The starting design is a 120-residue nanobody, modelled against a CRM domain-containing protein, or possibly one domain of it. Nothing here is measured: every structure, and every verdict on whether a change helps, harms or spares binding, comes from computation.

The target sequence is: MLSREKKSLRQIAHHLDSVILVGDQGVTSGVELETERALKDHELIKVKISISDREARDLAAHALAATCHAEIVQRIGRVFVFYRENPKANPKLSNVKRFA

The starting nanobody, numbered sequentially along its chain, is: QVQLQESGGGLVQPGGSLRLSCAASGSISPIYSMGWYRQTPGNQRELVATIPDPDDIEYADSLKGRFTISRENAENTVYLQMNSLKPEDTAIYYCKYSRLRGSYGAERYWGQGTQVTVSS

The predicted pose of the binder on its target:
Amino acid sequence: MLSREKKSLRQIAHHLDSVILVGDQGVTSGVELETERALKDHELIKVKISISDREARDLAAHALAATCHAEIVQRIGRVFVFYRENPKANPKLSNVKRFA
Amino acid sequence: QVQLQESGGGLVQPGGSLRLSCAASGSISPIYSMGWYRQTPGNQRELVATIPDPDDIEYADSLKGRFTISRENAENTVYLQMNSLKPEDTAIYYCKYSRLRGSYGAERYWGQGTQVTVSS
């Protein structure tokens, strides 16, 4: 993804609330399923990862993104901005389409 | 198992540069983090830089701007370019490889270290 595209996505993401919360149990199959559904609907989401070990948190974020075929376009502390384009996303639900 | 081979350390004058490299081999996972830590006698290892993904980099605040970490995934190798070296950068530099264990933990492997000495 080009840097200009990431900048545009970060501007949209700035005002989003986290919709996926990853707790101390980490990247479970339930978290993966919830994240997949959120990306399908919204294309651009915030994922907050509460794993206390920073290194494990970073690994978990990248593992979750890889499993969901998403790109991480920003990190702010424990919050990671995930993006996956869905051309068939409902324009009323997609954070990219409804804020474009 | 993962084996780490560090190289590039040595003696350098203040203001000089060194490039460290570390190659990981063995059972390499698709998602992994690599990084550099350093240690002086009597102190705990301290973070220098990590690179959980080629586009996801973090540095210790005091070293930002002087040190650059980069990663070559085709060779599972991480590099640390150290510029404008100061005597206080003298330490043993350790390569670290980490991968997710289960859903929330980290499995960690350390290199044997390479000495960097900055002295006139």

All three binder loops meet one target helix. In CDR1, I31 rests against the target's H62, A63 and A66. In CDR2, D56 hydrogen-bonds to H62, while D56 and E58 pair with target arginines. In CDR3, L100 covers the target's L59 and A60, K96, S98 and R108 engage its E55, and S103 and Y104 reach the loop around its Q25. Substitutions always refer to the binder.

We begin with Y104G, which is predicted to be neutral. The CDR3 tyrosine lies against the target's Q25 and I51, whereas glycine only grazes the surface, and neighbouring S103 loses its hold on target V27. The ring appears dispensable, but with no gain we keep the starting design.

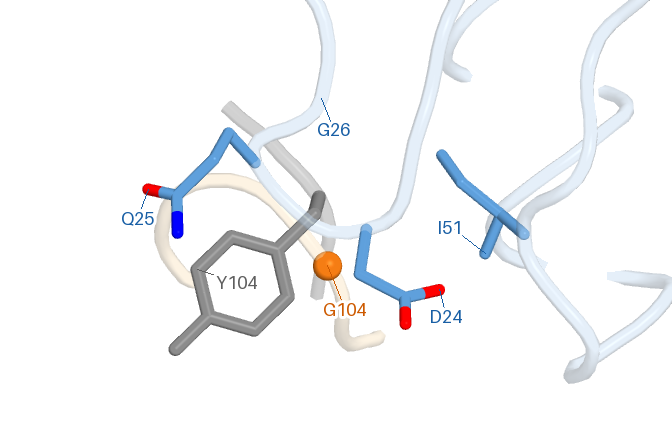
Y104G beside target D24, Q25, G26 and I51, with the old side chain gray, the new one orange and target residues blue. Here and below, any dashes link polar atoms that lie close in one sampled model; the description keeps to bonds found in a majority of the models.

In round two, G105S ranks better and becomes the working design. Both glycine and serine just brush the target's A56, and binder K96 loses its close fit against target E55, so the contacts do not explain the gain. Serine may steady CDR3, since it allows fewer backbone conformations.

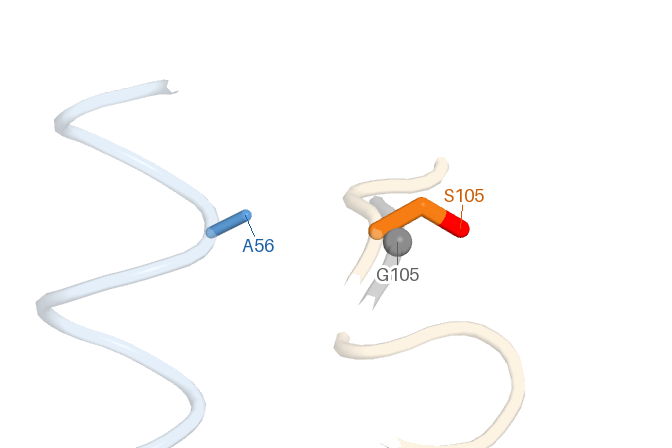
G105S near target A56.

S33I/Y104G is expected to leave binding about where it is. In CDR1, isoleucine keeps serine's contact with the target's L59 and extends to its D58, while glycine again gives up the tyrosine's contacts. We carry neither forward.

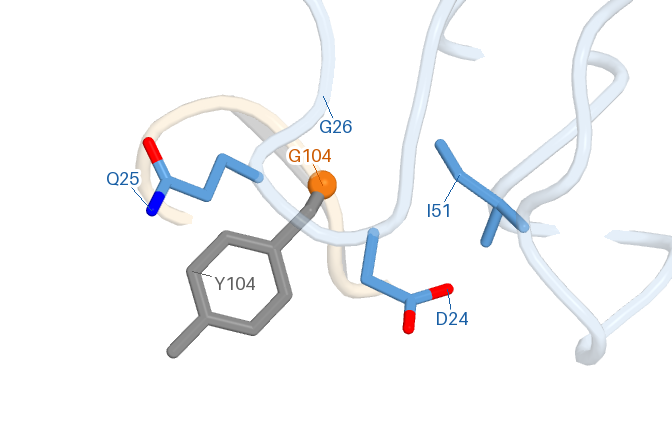
Y104G with target D24, Q25, G26 and I51.

P52D/L100I ranks far worse. Isoleucine covers the target's L59 and A60 as leucine does. In CDR2, aspartate gains contact with target H62 and a salt bridge to R75, but puts a negative charge beside the target's D58, where proline sits uncharged. Repulsion is a plausible cause, though the two substitutions are not separated.

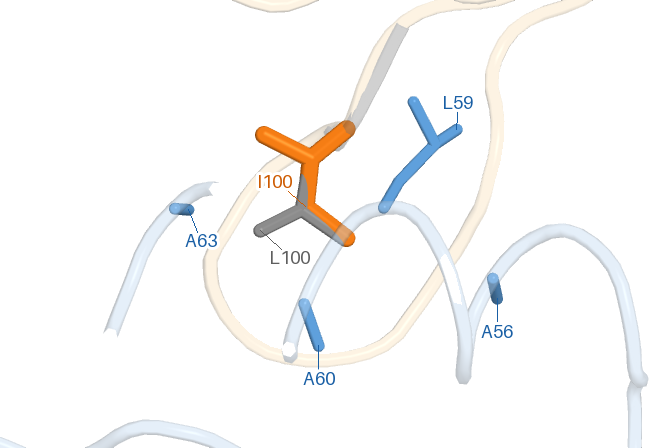
L100I among target A56, L59, A60 and A63.

S98A comes out neutral in the prediction. Serine hydrogen-bonds to the target's E55, and alanine keeps the contact without the bond. The hydroxyl seems to add little, and S98 stays.

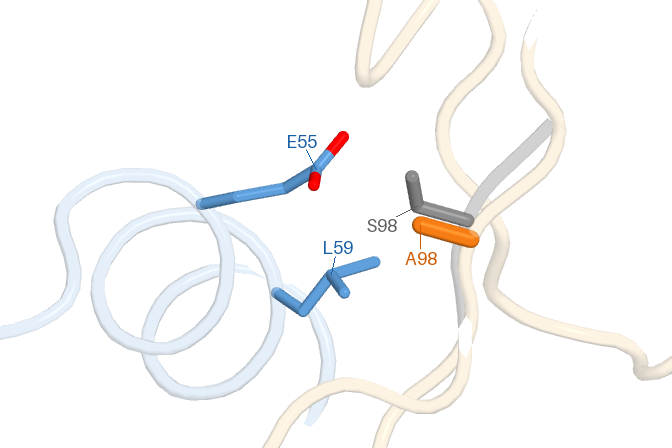
S98A beside target E55 and L59.

With D53T/S103G, the ranking is essentially unchanged. Threonine largely lets go of the target's H62, which the CDR2 aspartate leans on. Glycine loses serine's hydrogen bond to the backbone of target Q25 and its side-chain contact with V27, but keeps the main-chain hydrogen bond to V27, which needs no side chain.

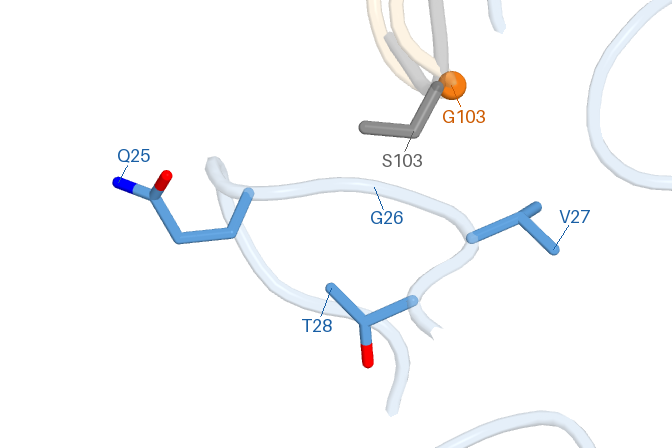
S103G along target Q25, G26, V27 and T28.

S105P is predicted to be strongly deleterious. Serine's light touch on the target's A56 disappears, and binder S103 comes away from target V27. That loss is tolerated in round one, so the likelier problem is loop shape: proline restricts the backbone and removes its amide hydrogen.

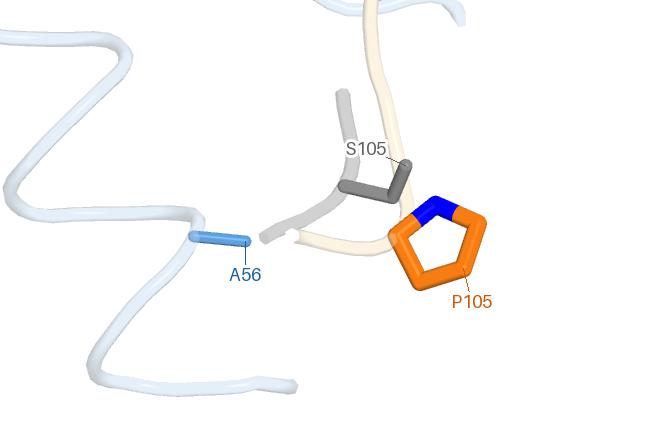
S105P near target A56.

Round eight, R99D, is expected to give a weaker binder. Either residue only skims the target's L59, but binder I31 slips from target A66 and Y104 from I51. A new negative charge may be unwelcome near a helix that carries the target's E55 and D58.

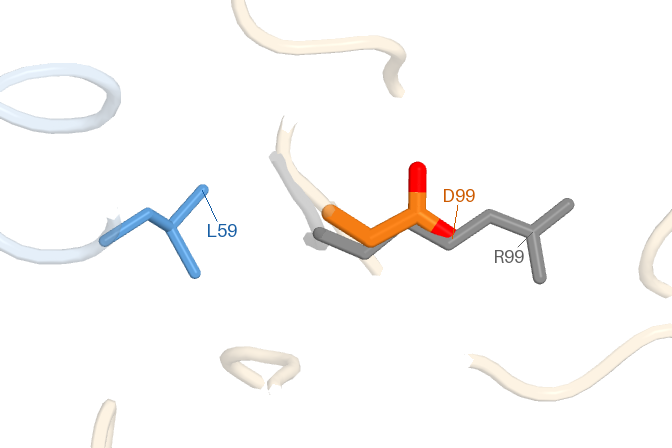
R99D next to target L59.

R99P/Y104W ranks much worse. The model cannot place this variant reliably, so there are no new contacts to compare. Proline could distort CDR3, or tryptophan could crowd the space by the target's Q25 and I51, and we cannot tell which.

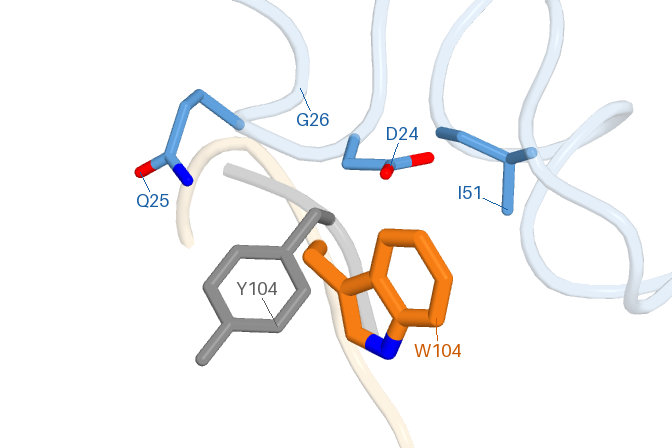
Y104W with target D24, Q25, G26 and I51.

The prediction for S103G/Y104S is neutral. Glycine preserves the main-chain bond to the target's V27, serine makes only glancing contacts in place of the ring, and binder A106 settles against target E55. This stretch of CDR3 seems to ask little of its side chains.

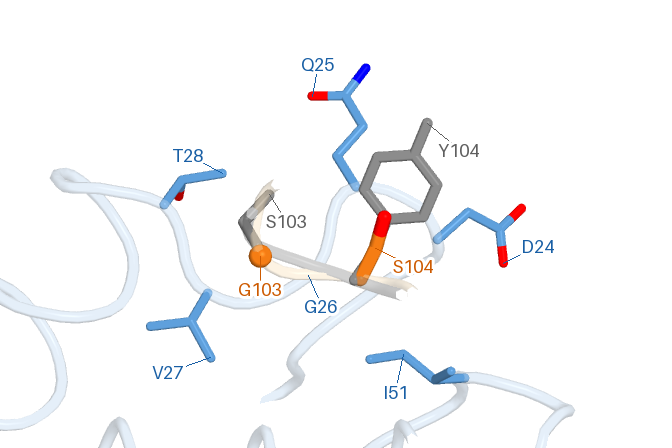
S103G/Y104S beside target D24, Q25, G26, V27, T28 and I51.

P52Y/I57E ranks level with the working design. Where proline meets just the target's D58, tyrosine hydrogen-bonds to it and spreads over L59 and H62. Binder position 57 stays off the target with either residue. There is evidently room for a ring at 52, but the added contacts bring this pair no advantage.

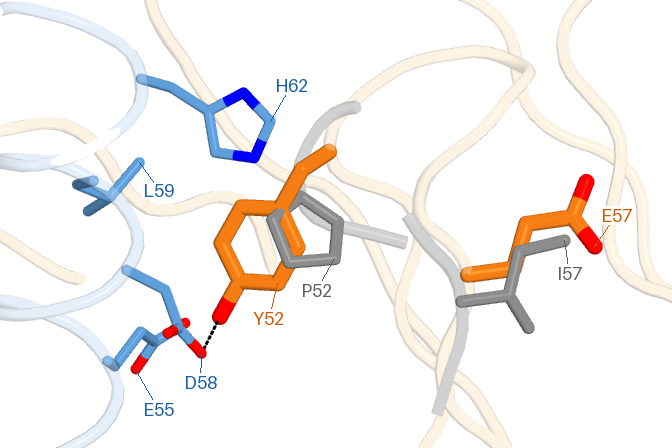
P52Y/I57E with target E55, D58, L59 and H62.

Y32W/R108N is likewise predicted to be neutral. Either CDR1 ring only brushes the target's L59. Asparagine abandons the CDR3 arginine's salt bridges to the target's D53 and E55, perhaps cheaply because water competes well for exposed charges.

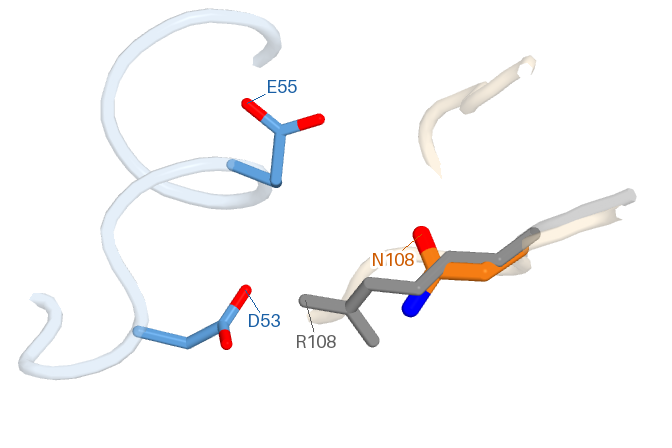
R108N near target D53 and E55.

S103G on its own leaves the ranking about the same. Serine's side-chain contacts go, and binder Y104 loosens from the target's Q25 and I51, yet the main-chain bond to V27 persists. This supports the idea that the serine side chain is optional.

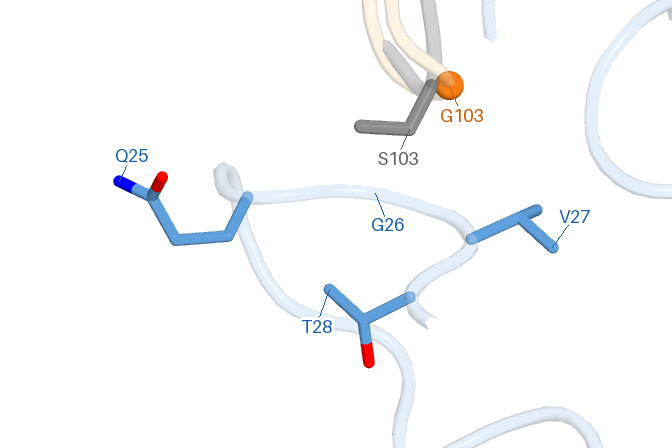
S103G beside target Q25, G26, V27 and T28.

In round fourteen, E58T/R108S is predicted to be beneficial, and both substitutions join G105S in the working design. The binder's E58 forms salt bridges with the target's R54 and R75, but also lies close to the target's D58. Threonine removes that like-charge encounter and fits against R54 with a hydrogen bond, while binder P52 gains contact with target H62. Serine at 108 gives up the bridges to target D53 and E55. Relief of repulsion may be the benefit, though this round alone cannot apportion credit.

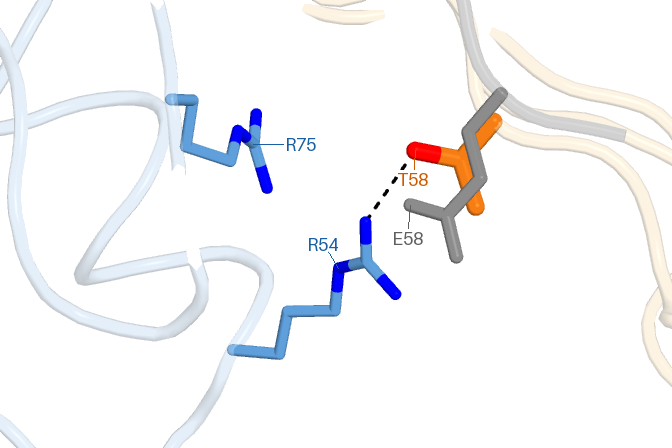
E58T with target R54 and R75.

Y104P is expected to be a far weaker binder. Tyrosine rests on the target's Q25, while the proline variant yields no trustworthy placement. Since glycine and serine are tolerated here, a backbone constraint is a better explanation than the missing ring.

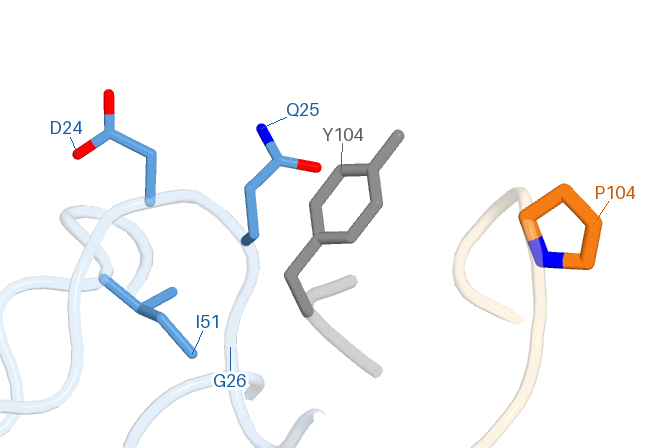
Y104P, laid onto the earlier design's pose, beside target D24, Q25, G26 and I51.

S29A/S103G makes no appreciable difference to predicted binding. Position 29 in CDR1 has no lasting contact either way, and glycine again retains the main-chain bond to target V27. The working design stands.

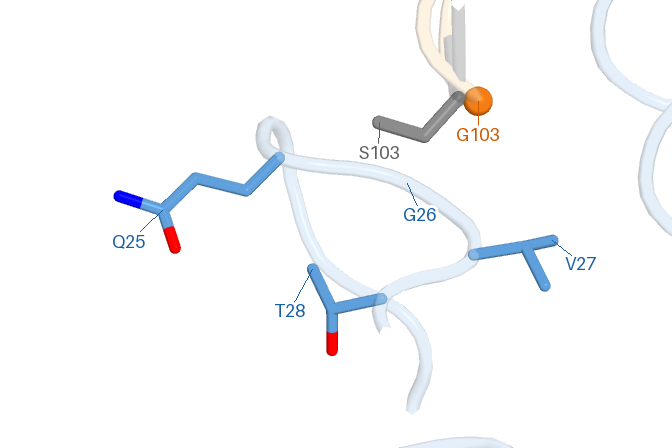
S103G against target Q25, G26, V27 and T28.

The reversion S108R ranks about the same. Arginine restores the salt bridges to the target's D53 and E55, while binder T58 sits less snugly on target R54. Because position 108 makes so little difference, the gain in round fourteen probably comes from E58T. We keep the serine.

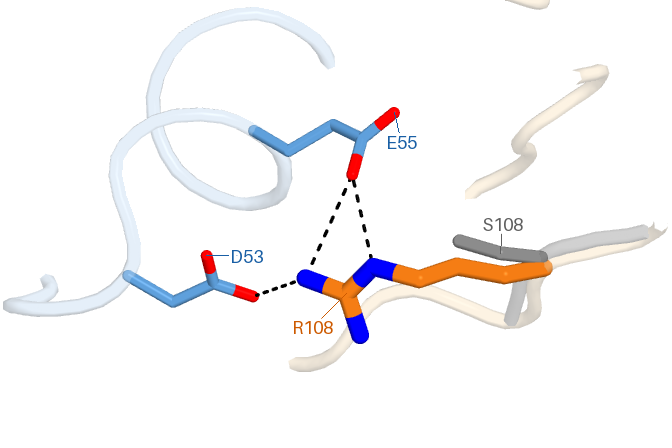
S108R with target D53 and E55.

R99M is predicted to be neutral and is not adopted. Methionine skims the target's L59 just as arginine does. The positive charge therefore seems unnecessary, and the trouble with R99D more likely lies in aspartate's own charge or shape.

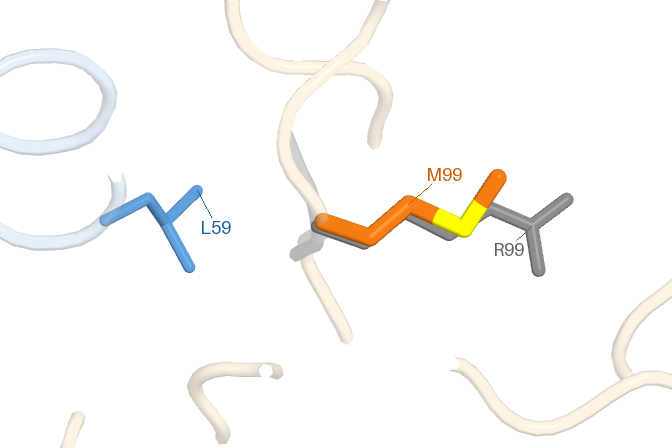
R99M next to target L59.

The best design overall is E58T/G105S/R108S, which ranks better than the start and has a moderately confident predicted interface. Its sequence is: QVQLQESGGGLVQPGGSLRLSCAASGSISPIYSMGWYRQTPGNQRELVATIPDPDDITYADSLKGRFTISRENAENTVYLQMNSLKPEDTAIYYCKYSRLRGSYSAESYWGQGTQVTVSS

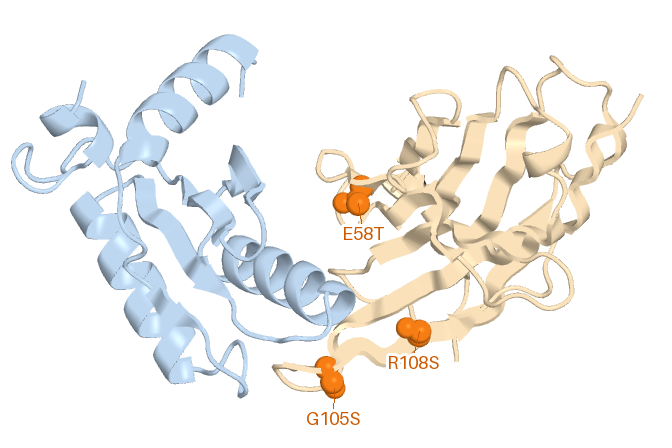
The final complex, with the target pale blue, the binder pale orange and the side chains that differ from the start as orange spheres.

What, then, do the predictions favor? The modelled interface rests on nonpolar binder residues, I31 and L100, covering the target helix from L59 to A66, with binder D56 engaging target H62 and R75, and binder K96 pairing with target E55. None of these is substituted alone, so their importance is inferred from the structure. At binder position 58, the preference is for small, uncharged threonine, able to hydrogen-bond to target R54 without opposing target D58. At 105, serine is favored over glycine.

Binder position 103 can hold target V27 through its backbone alone, 104 accepts small residues as well as tyrosine, and 98 and 108 can do without their polar contacts. The predictions argue against proline at 104 or 105, against aspartate at 99 and, less certainly, against an acid at 52. Overall, they favor a binder that leaves CDR3 free to adopt its shape and keeps negative charge away from the target's D58.